The target was an acetyltransferase (GNAT) family protein from Pectinatus.

Target sequence: MYTIKEADSPSMWQLTARLIHELAVYENLENLCSATTDDIEKLFSDNLLHALIAFNETGEVAGFLTYFYMLSTFRGKKIAYMDDLFIRENHRRNGLGKKLITAWEQIGRSADCCKLEWKCLTWNKPAQNFYEAFGGTKDVENLTYYKVIDK

Starting minibinder sequence: MRKLSEKEEKEFLEFIEKNAGDPSIFDDADIPVFVSSSHGIEVIRLKDFTYVYILGKGFYVKPN

Modelled complex:
Amino acid sequence: MYTIKEADSPSMWQLTARLIHELAVYENLENLCSATTDDIEKLFSDNLLHALIAFNETGEVAGFLTYFYMLSTFRGKKIAYMDDLFIRENHRRNGLGKKLITAWEQIGRSADCCKLEWKCLTWNKPAQNFYEAFGGTKDVENLTYYKVIDK
Amino acid sequence: MRKLSEKEEKEFLEFIEKNAGDPSIFDDADIPVFVSSSHGIEVIRLKDFTYVYILGKGFYVKPN
């Protein structure tokens, strides 16, 4: 049994910042994680970053999902955008990924969002299968463009 | 982590394409490991090895 909570307090924001960093260390990605704890806490306190944290029956963190809101000007509504979805190895194959993304969907509905949105790399068929089972639809018509501006 | 060669990368992608629908390897009710949409980083953990993709850099592998 998992308990999923929104990160709605400074202590939960600090926990999320630690989880992001611990994930980076665990996956040997720490050189790519330039965000400080203070950076992450400020994003939360500015109401820009949001998170769901899943706890197991003994109160240990089992996984987390981070998200933020974008806008649709034509709809006059928010779009919930998922950035991170992570399940700790010892909690894999327990349906926690589905529980987290389903909880996120309910948050989007409660916030009167018109759409849920996220990205998935084209080669990652297993993740695409997971998202399609959730009811996600691929965008086959649009390209995403970016320009790096902080270097 | 060790970077995959071009040959190993092709073999890994062929493995993924062939096995993506096999629930003994990948569970549709659970994401493989980690996705960070804004960073272009995706992680797939298999039985003995974990594979990491980094946008702009390629694929890497490490033992579990």

All structures and binding outcomes here were predicted by computation, and none has been measured.

## Mutant 1: Glu17Asp, Gly40Phe

Glu17Asp and Gly40Phe were predicted to make the binder less potent than the starting design, which remained the baseline. Glu17, in the binder's helix, had only grazed target Lys125, and Gly40, in its second strand, had grazed target Leu121. The mutant could not be placed reliably on the target. A phenyl ring may not have fitted where glycine sat, but neither change was tested alone.

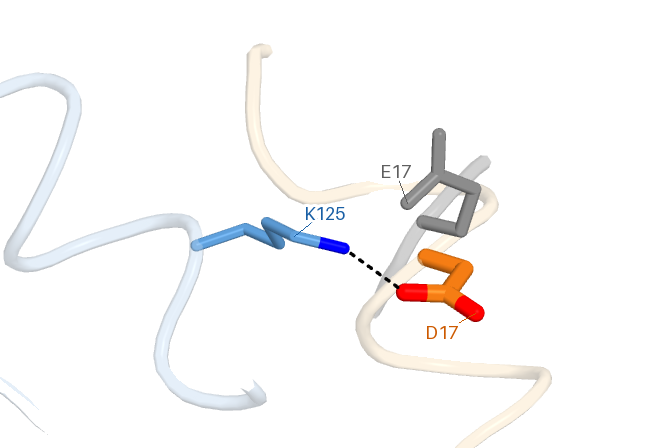
Glu17Asp near target Lys125, with the old side chain in gray, the new one in orange and the target in blue. Here and below, any dashes link polar atoms that lie close in one sampled model; some don't hold up in repeat predictions, and the text doesn't count them.

## Mutant 2: Pro23Glu, Val35His, Val43Phe

The Pro23Glu, Val35His and Val43Phe mutant was modelled as binding less tightly than the baseline. Originally, the backbone of binder Pro23 hydrogen-bonded to target Arg93, first-strand Val35 paired with the backbone of target Leu85, and Val43 brushed target Glu27. No dependable binding mode emerged afterward, so the contacts could not identify the cause.

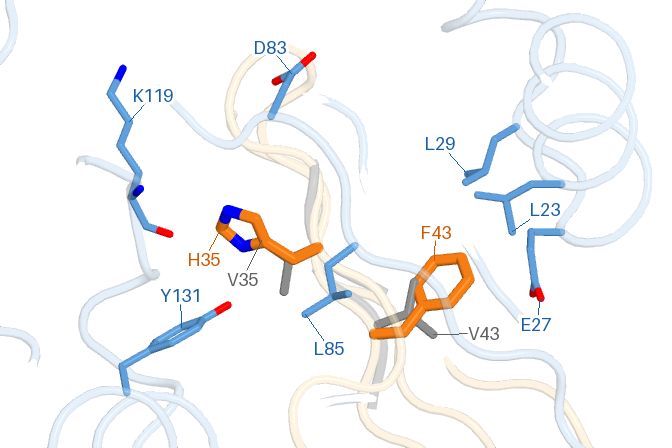
Val35His and Val43Phe, with target residues including Glu27, Asp83 and Leu85.

## Mutant 3: Phe26Tyr, Phe34Tyr, Val35Leu

Under Phe26Tyr, Phe34Tyr and Val35Leu, the predicted interface became weaker. Binder Phe26 had rested on target Pro126, Phe34 on target Leu23, Asp84 and Phe86, and Val35 had paired with target Leu85. Added hydroxyls can be costly when buried without a partner, but the mutant's placement was too uncertain to check that idea.

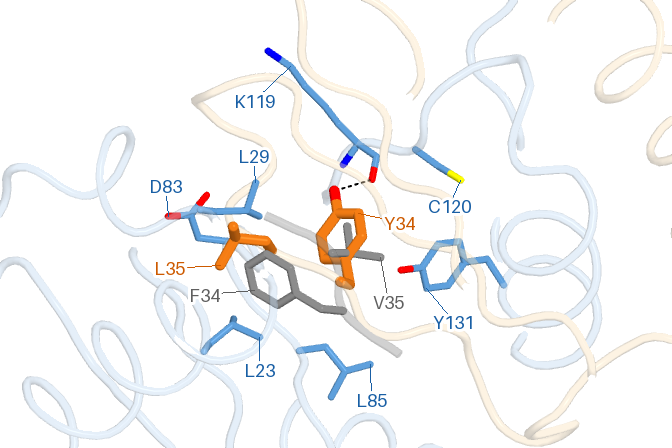
Phe34Tyr and Val35Leu, with target residues including Leu23, Leu85 and Tyr131.

## Mutant 4: Val33Phe, Phe34Met, Arg45Gln

Val33Phe, Phe34Met and Arg45Gln rendered the binder more potent in the prediction, and this became the baseline. Binder Val33, in a loop, had touched target Phe86 and paired with the Ile87 backbone, whereas Phe33 lay against target Arg92. Met34 only skimmed target Leu85 and Phe86, giving up the old ring's packing.

On the second strand, Gln45 traded arginine's salt bridges with target Glu27 and Glu89 for hydrogen bonds to target Arg92 and Arg93. A neutral amide plausibly suited those positive neighbors, although the gain belonged to the changes as a group.

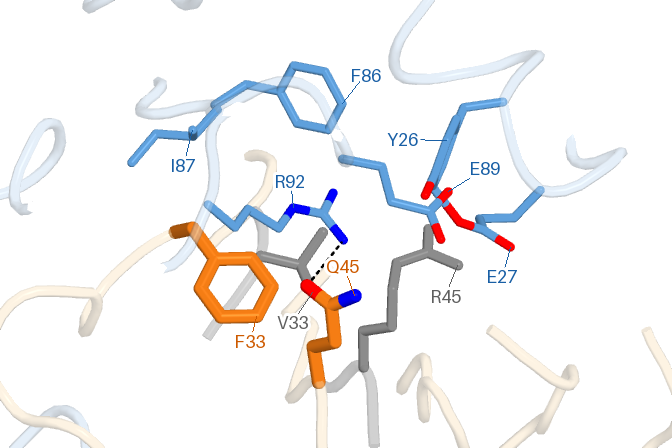
Arg45Gln and Val33Phe, with target residues including Glu27, Phe86, Glu89 and Arg92.

## Mutant 5: Phe26Ile, Lys47Ser

The Phe26Ile and Lys47Ser mutant was expected to bind about as tightly as the baseline and was not kept. Binder Ile26 covered target Pro126 as phenylalanine had, suggesting that this contact did not need a ring. Ser47 gave up only a marginal contact with target Arg93. Target Asn129 lost its hydrogen bond to binder Ala20 but found one with binder Asp28.

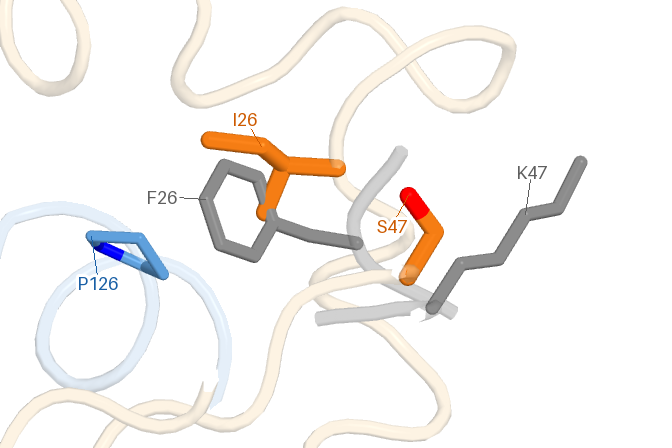
Phe26Ile and Lys47Ser, shown with target Pro126.

## Mutant 6: Gln45Lys, Val52His

With Gln45Lys and Val52His, the computed interface weakened. Binder Lys45 formed a salt bridge with target Glu89, but lost glutamine's hydrogen bonds and put a positive charge beside target Arg92. On the third strand, His52 added a hydrogen bond to target Glu27, where valine had only packed, while binder Lys62 lost its salt bridge to that glutamate. Repulsion and lost interactions may have outweighed the new ones.

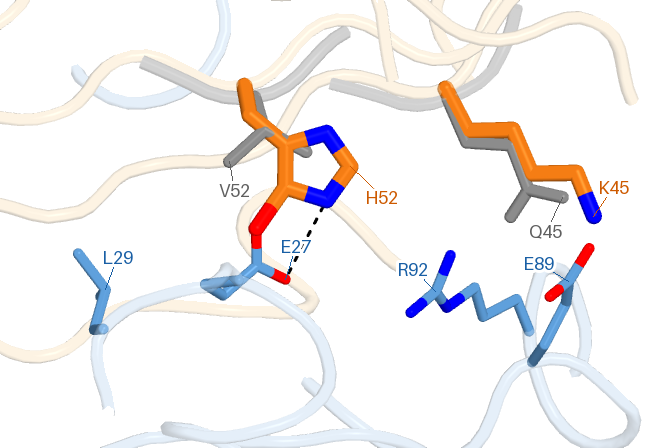
Gln45Lys and Val52His among target Glu27, Leu29, Glu89 and Arg92.

## Mutant 7: Ala20Arg, Asp30Glu, Ile41Thr

Ala20Arg, Asp30Glu and Ile41Thr lowered the binder's predicted potency. In the baseline, binder Ala20 nestled against target Lys125 and Pro126, Asp30 hydrogen-bonded to the target backbone from Arg93 to Gly95, and Ile41 covered target Leu29 and Leu32. The mutant gave no trustworthy complex. A positive charge near lysine, an overlong acid and a lost hydrophobic contact were all possible causes.

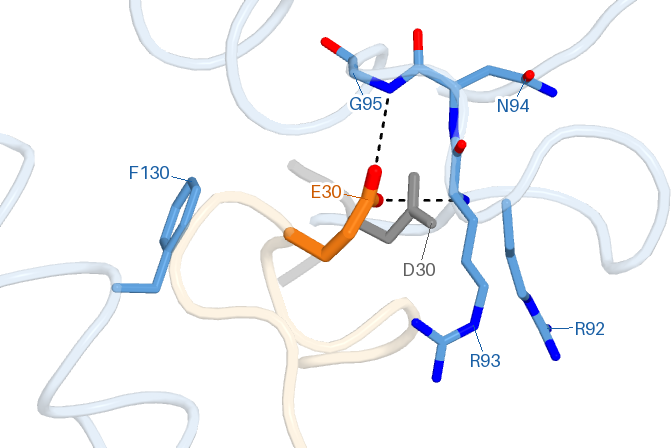
Asp30Glu, with target Arg92, Arg93, Asn94, Gly95 and Phe130.

## Mutant 8: Phe33Ile

The Phe33Ile mutant was predicted to bind about as tightly as the baseline, so phenylalanine stayed. Both binder side chains leaned on target Arg92, and Ile33 also made a backbone hydrogen bond with target Ile87. A branched hydrophobic residue apparently served as well as an aromatic one here.

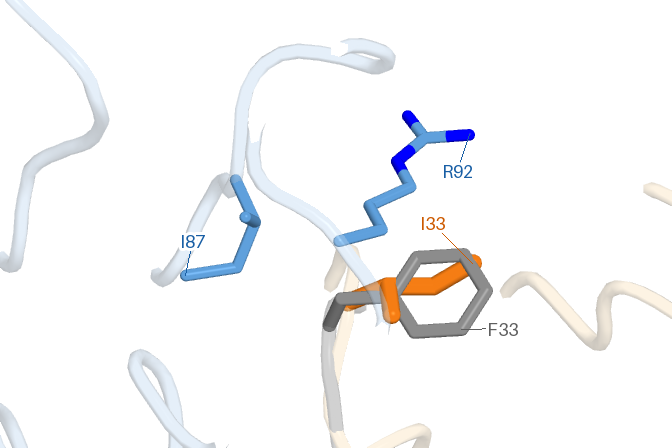
Phe33Ile beside target Ile87 and Arg92.

## Mutant 9: Thr50Ile

Under Thr50Ile, the modelled interface became neither stronger nor weaker, and the change was dropped. This third-strand binder residue went from grazing target Arg92 to grazing target Tyr26, consistent with a peripheral role. Elsewhere, binder Met34 gained packing against target Tyr26, while binder His39 lost it against target Leu32.

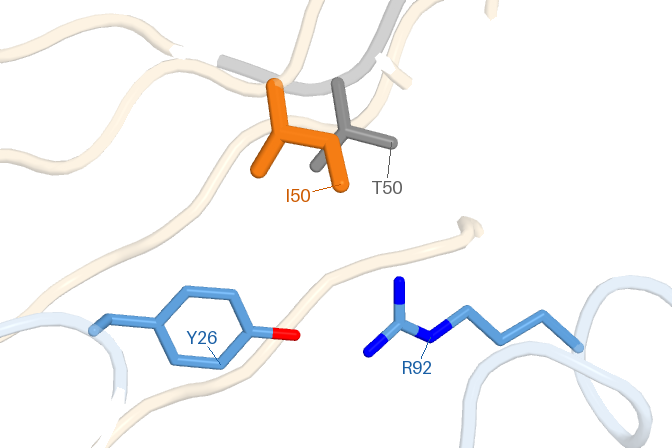
Thr50Ile, with target Tyr26 and Arg92.

## Mutant 10: Ser36Asn, Val43Ala

Ser36Asn and Val43Ala were predicted to make the binder far more potent, and both entered the baseline. Binder Asn36 hydrogen-bonded to target Asp84, just as serine had. Val43 had made no consistent target contact, and Ala43 scarcely reached target Asn124.

Those local contacts did not explain so large a gain. However, binder Met1 and Met34 now packed against target Tyr26, and Val35 against target Leu85, so the pair may have let the first strand settle more closely.

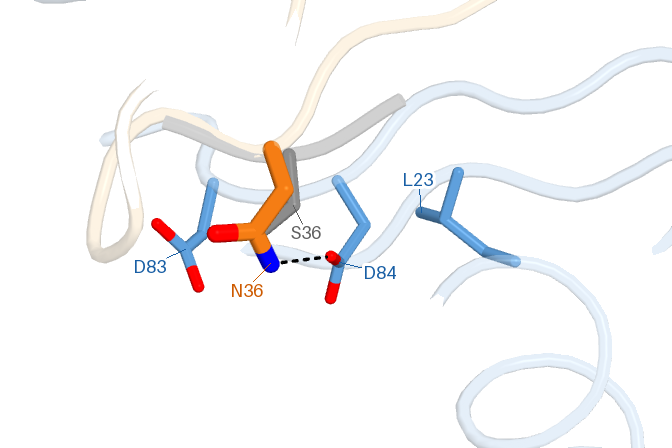
Ser36Asn, with target Leu23, Asp83 and Asp84.

## Mutant 11: Ala20Val, Phe26Leu, Gln45Asn

The Ala20Val, Phe26Leu and Gln45Asn mutant was computed to bind less tightly than the new baseline. Binder Val20 still touched target Lys125 and Pro126 but lost the backbone hydrogen bond to target Asn129, while Leu26 preserved the Pro126 contact. Asn45 lost glutamine's hydrogen bond to target Arg93, perhaps through its shorter reach, although the backbone of binder Leu46 picked one up.

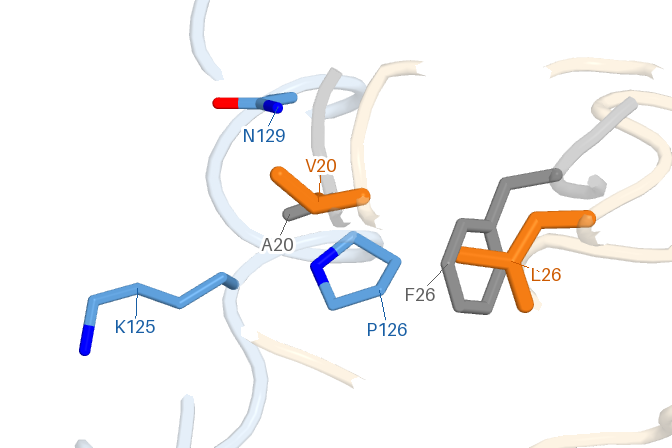
Ala20Val and Phe26Leu, with target Lys125, Pro126 and Asn129.

## Mutant 12: Gly21Thr, Met34Val, Ile41Val

Under Gly21Thr, Met34Val and Ile41Val, the predicted interface became far weaker. Binder Met34 had spanned target Leu23, Tyr26 and Phe86, but valine reached only Phe86. Binder position 41 shifted from target Leu32 to Glu27 and Leu29, and binder Ile54 also lost Leu32. Position 21 remained at the fringe of target Asn129. Poorer hydrophobic coverage by the shortened side chains seemed the likeliest explanation.

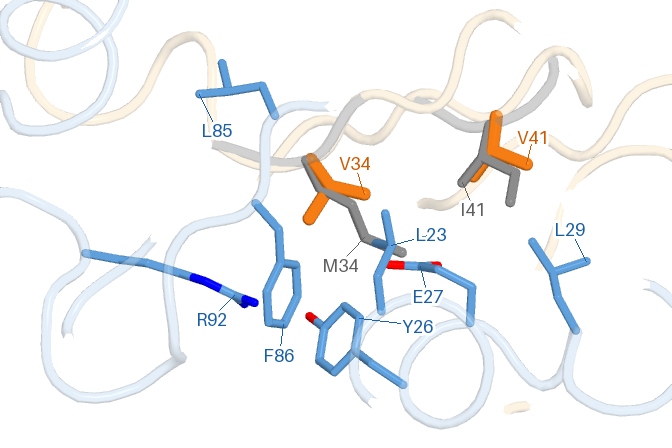
Met34Val and Ile41Val, with target residues including Leu23, Tyr26, Leu29 and Phe86.

## Mutant 13: Phe33Tyr, Ser38Tyr, Tyr60Val

Phe33Tyr, Ser38Tyr and Tyr60Val left the binder far less potent in the model. Binder Tyr33 retained the contacts with target Ile87 and Arg92 that phenylalanine made in this baseline. Tyr38, in a loop, lost serine's hydrogen bonds to target Asp83, and Val60, on the fourth strand, no longer packed against target Leu29. The contacts pointed toward the latter two changes without isolating either.

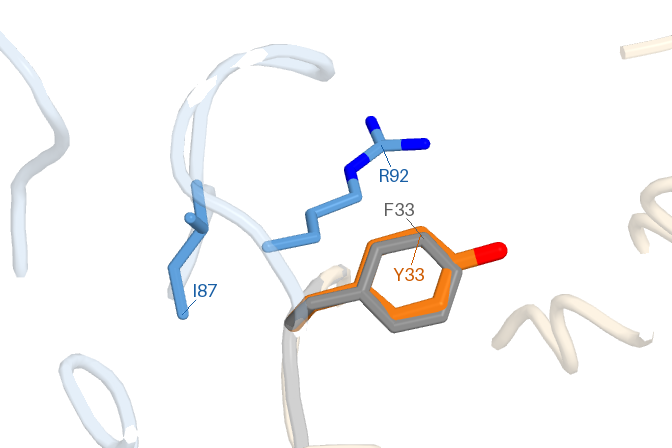
Phe33Tyr next to target Ile87 and Arg92.

## Mutant 14: Glu17Tyr, Ala29Leu, Lys62Arg

The Glu17Tyr, Ala29Leu and Lys62Arg mutant roughly matched the baseline in predicted affinity and was not retained. Binder Tyr17 exchanged a salt bridge with target Lys125 for packing against Lys125 and Trp123. Leu29 kept the backbone bond to target Gly95 and added packing there and on Arg93. Arg62 preserved the salt bridges to target Glu27 and Glu89 and hydrogen-bonded to Tyr26, but approached the target's positive Arg92. Gains and costs may have cancelled.

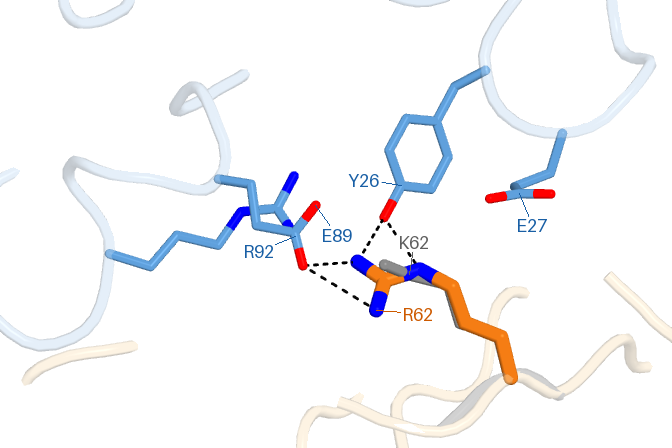
Lys62Arg among target Tyr26, Glu27, Glu89 and Arg92.

## Mutant 15: Phe12Met, Ala20Trp, His39Val

With Phe12Met, Ala20Trp and His39Val, the interface was predicted to weaken. In the binder's helix, Met12 lost phenylalanine's contact with target Trp123, while Val39 kept little of histidine's packing against target Leu32. Trp20 lay against target Lys125, Pro126 and Asn129 but, like valine earlier, lacked the backbone hydrogen bond to Asn129. Extra bulk may have held that backbone away.

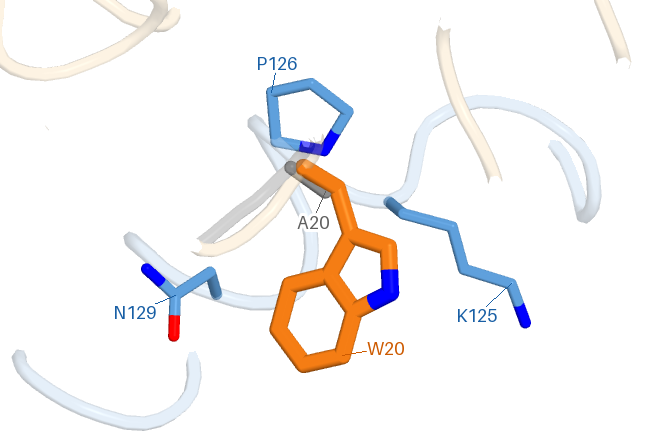
Ala20Trp beside target Lys125, Pro126 and Asn129.

## Mutant 16: Ile16Leu, Met34Glu, Ile44Val

Ile16Leu, Met34Glu and Ile44Val sharply reduced the binder's computed potency. Binder Glu34 still reached target Leu23 and Phe86, but lost Tyr26 and brought a negative charge close to target Glu27. That was probably a poor match for a largely hydrophobic site. The other changes may have contributed, since Val44 lost target Pro126 and Leu16 exchanged target Lys125 for Trp123.

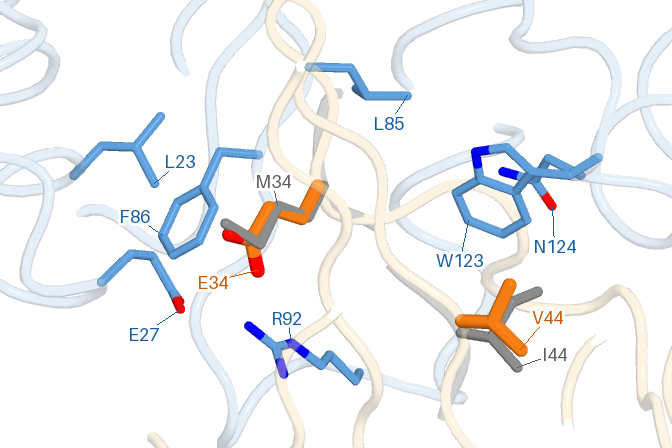
Met34Glu and Ile44Val, with target residues including Leu23, Glu27, Phe86 and Trp123.

## Mutant 17: Val35Tyr

The Val35Tyr mutant was predicted to bind more tightly than the baseline and replaced it. Binder Tyr35 kept valine's backbone pairing and packing with target Leu85, extended across target Met82, Asp83, Asp84 and Lys119, and hydrogen-bonded to the Lys119 backbone. Nearby, binder Ser38 lost its hydrogen bonds to target Asp83 while Ser37 gained one.

Here the gain could be assigned to a single change. The ring probably filled available space while its hydroxyl found a polar partner. Histidine and leucine lacked that reach, though both had been tried only alongside other changes.

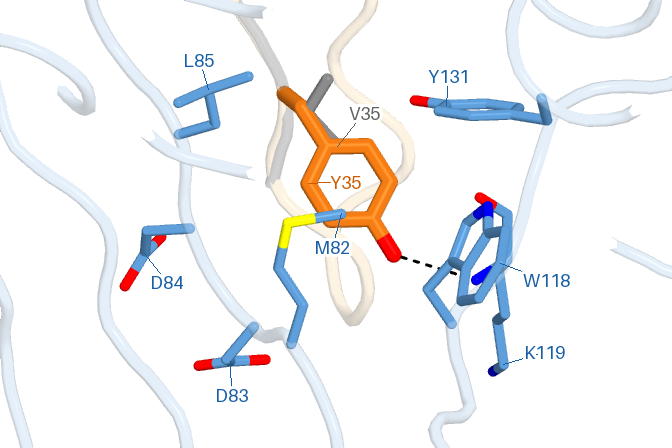
Val35Tyr, with target residues including Met82, Asp83, Leu85 and Lys119.

## What the predictions favored

Mutant 17 was the best design overall, with far better predicted binding than the start and a confidently modelled interface. It carried Val33Phe, Phe34Met, Val35Tyr, Ser36Asn, Val43Ala and Arg45Gln.

Final sequence: MRKLSEKEEKEFLEFIEKNAGDPSIFDDADIPFMYNSSHGIEAIQLKDFTYVYILGKGFYVKPN

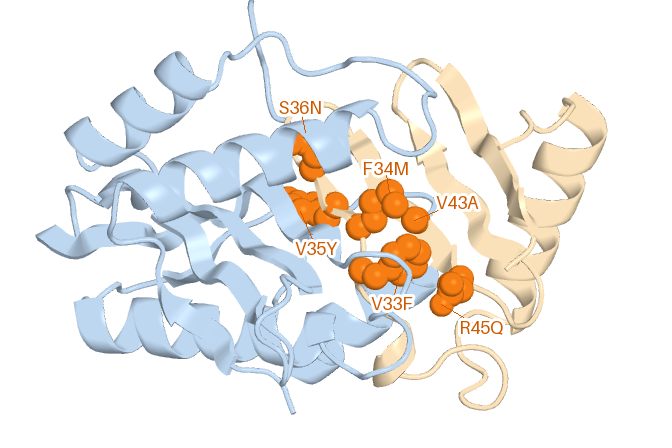
The final complex, with the target in pale blue, the binder in pale orange and side chains that differ from the start as orange spheres.

The predictions favored a binder whose residues 33 to 37 ran along target Asp83 to Ile87, held by backbone hydrogen bonds. Position 33 accepted phenylalanine or isoleucine. The best designs had a long, nonpolar methionine at 34, against target Leu23, Tyr26 and Phe86, and tyrosine at 35 was the only improvement shown in isolation. Asn36, bonded to target Asp84, brought a large gain jointly with the small Ala43.

Around that strand, the models favored hydrophobic cover for target Leu29 and Leu32 from binder Ile41, Ile54 and Tyr60, and for target Trp123 and Pro126 from residues including Ile16, Phe26, Ile44 and Tyr53. They also favored a small alanine at binder position 20, a neutral glutamine at 45 near the target's arginines, and a positive residue at 62 facing target Glu27 and Glu89.

The things to avoid in the binder, all inferred from combined changes, were a short or acidic residue at 34, bulk at 20, 38 or 40, a positive charge at 45, and smaller side chains at 41, 44 or 60.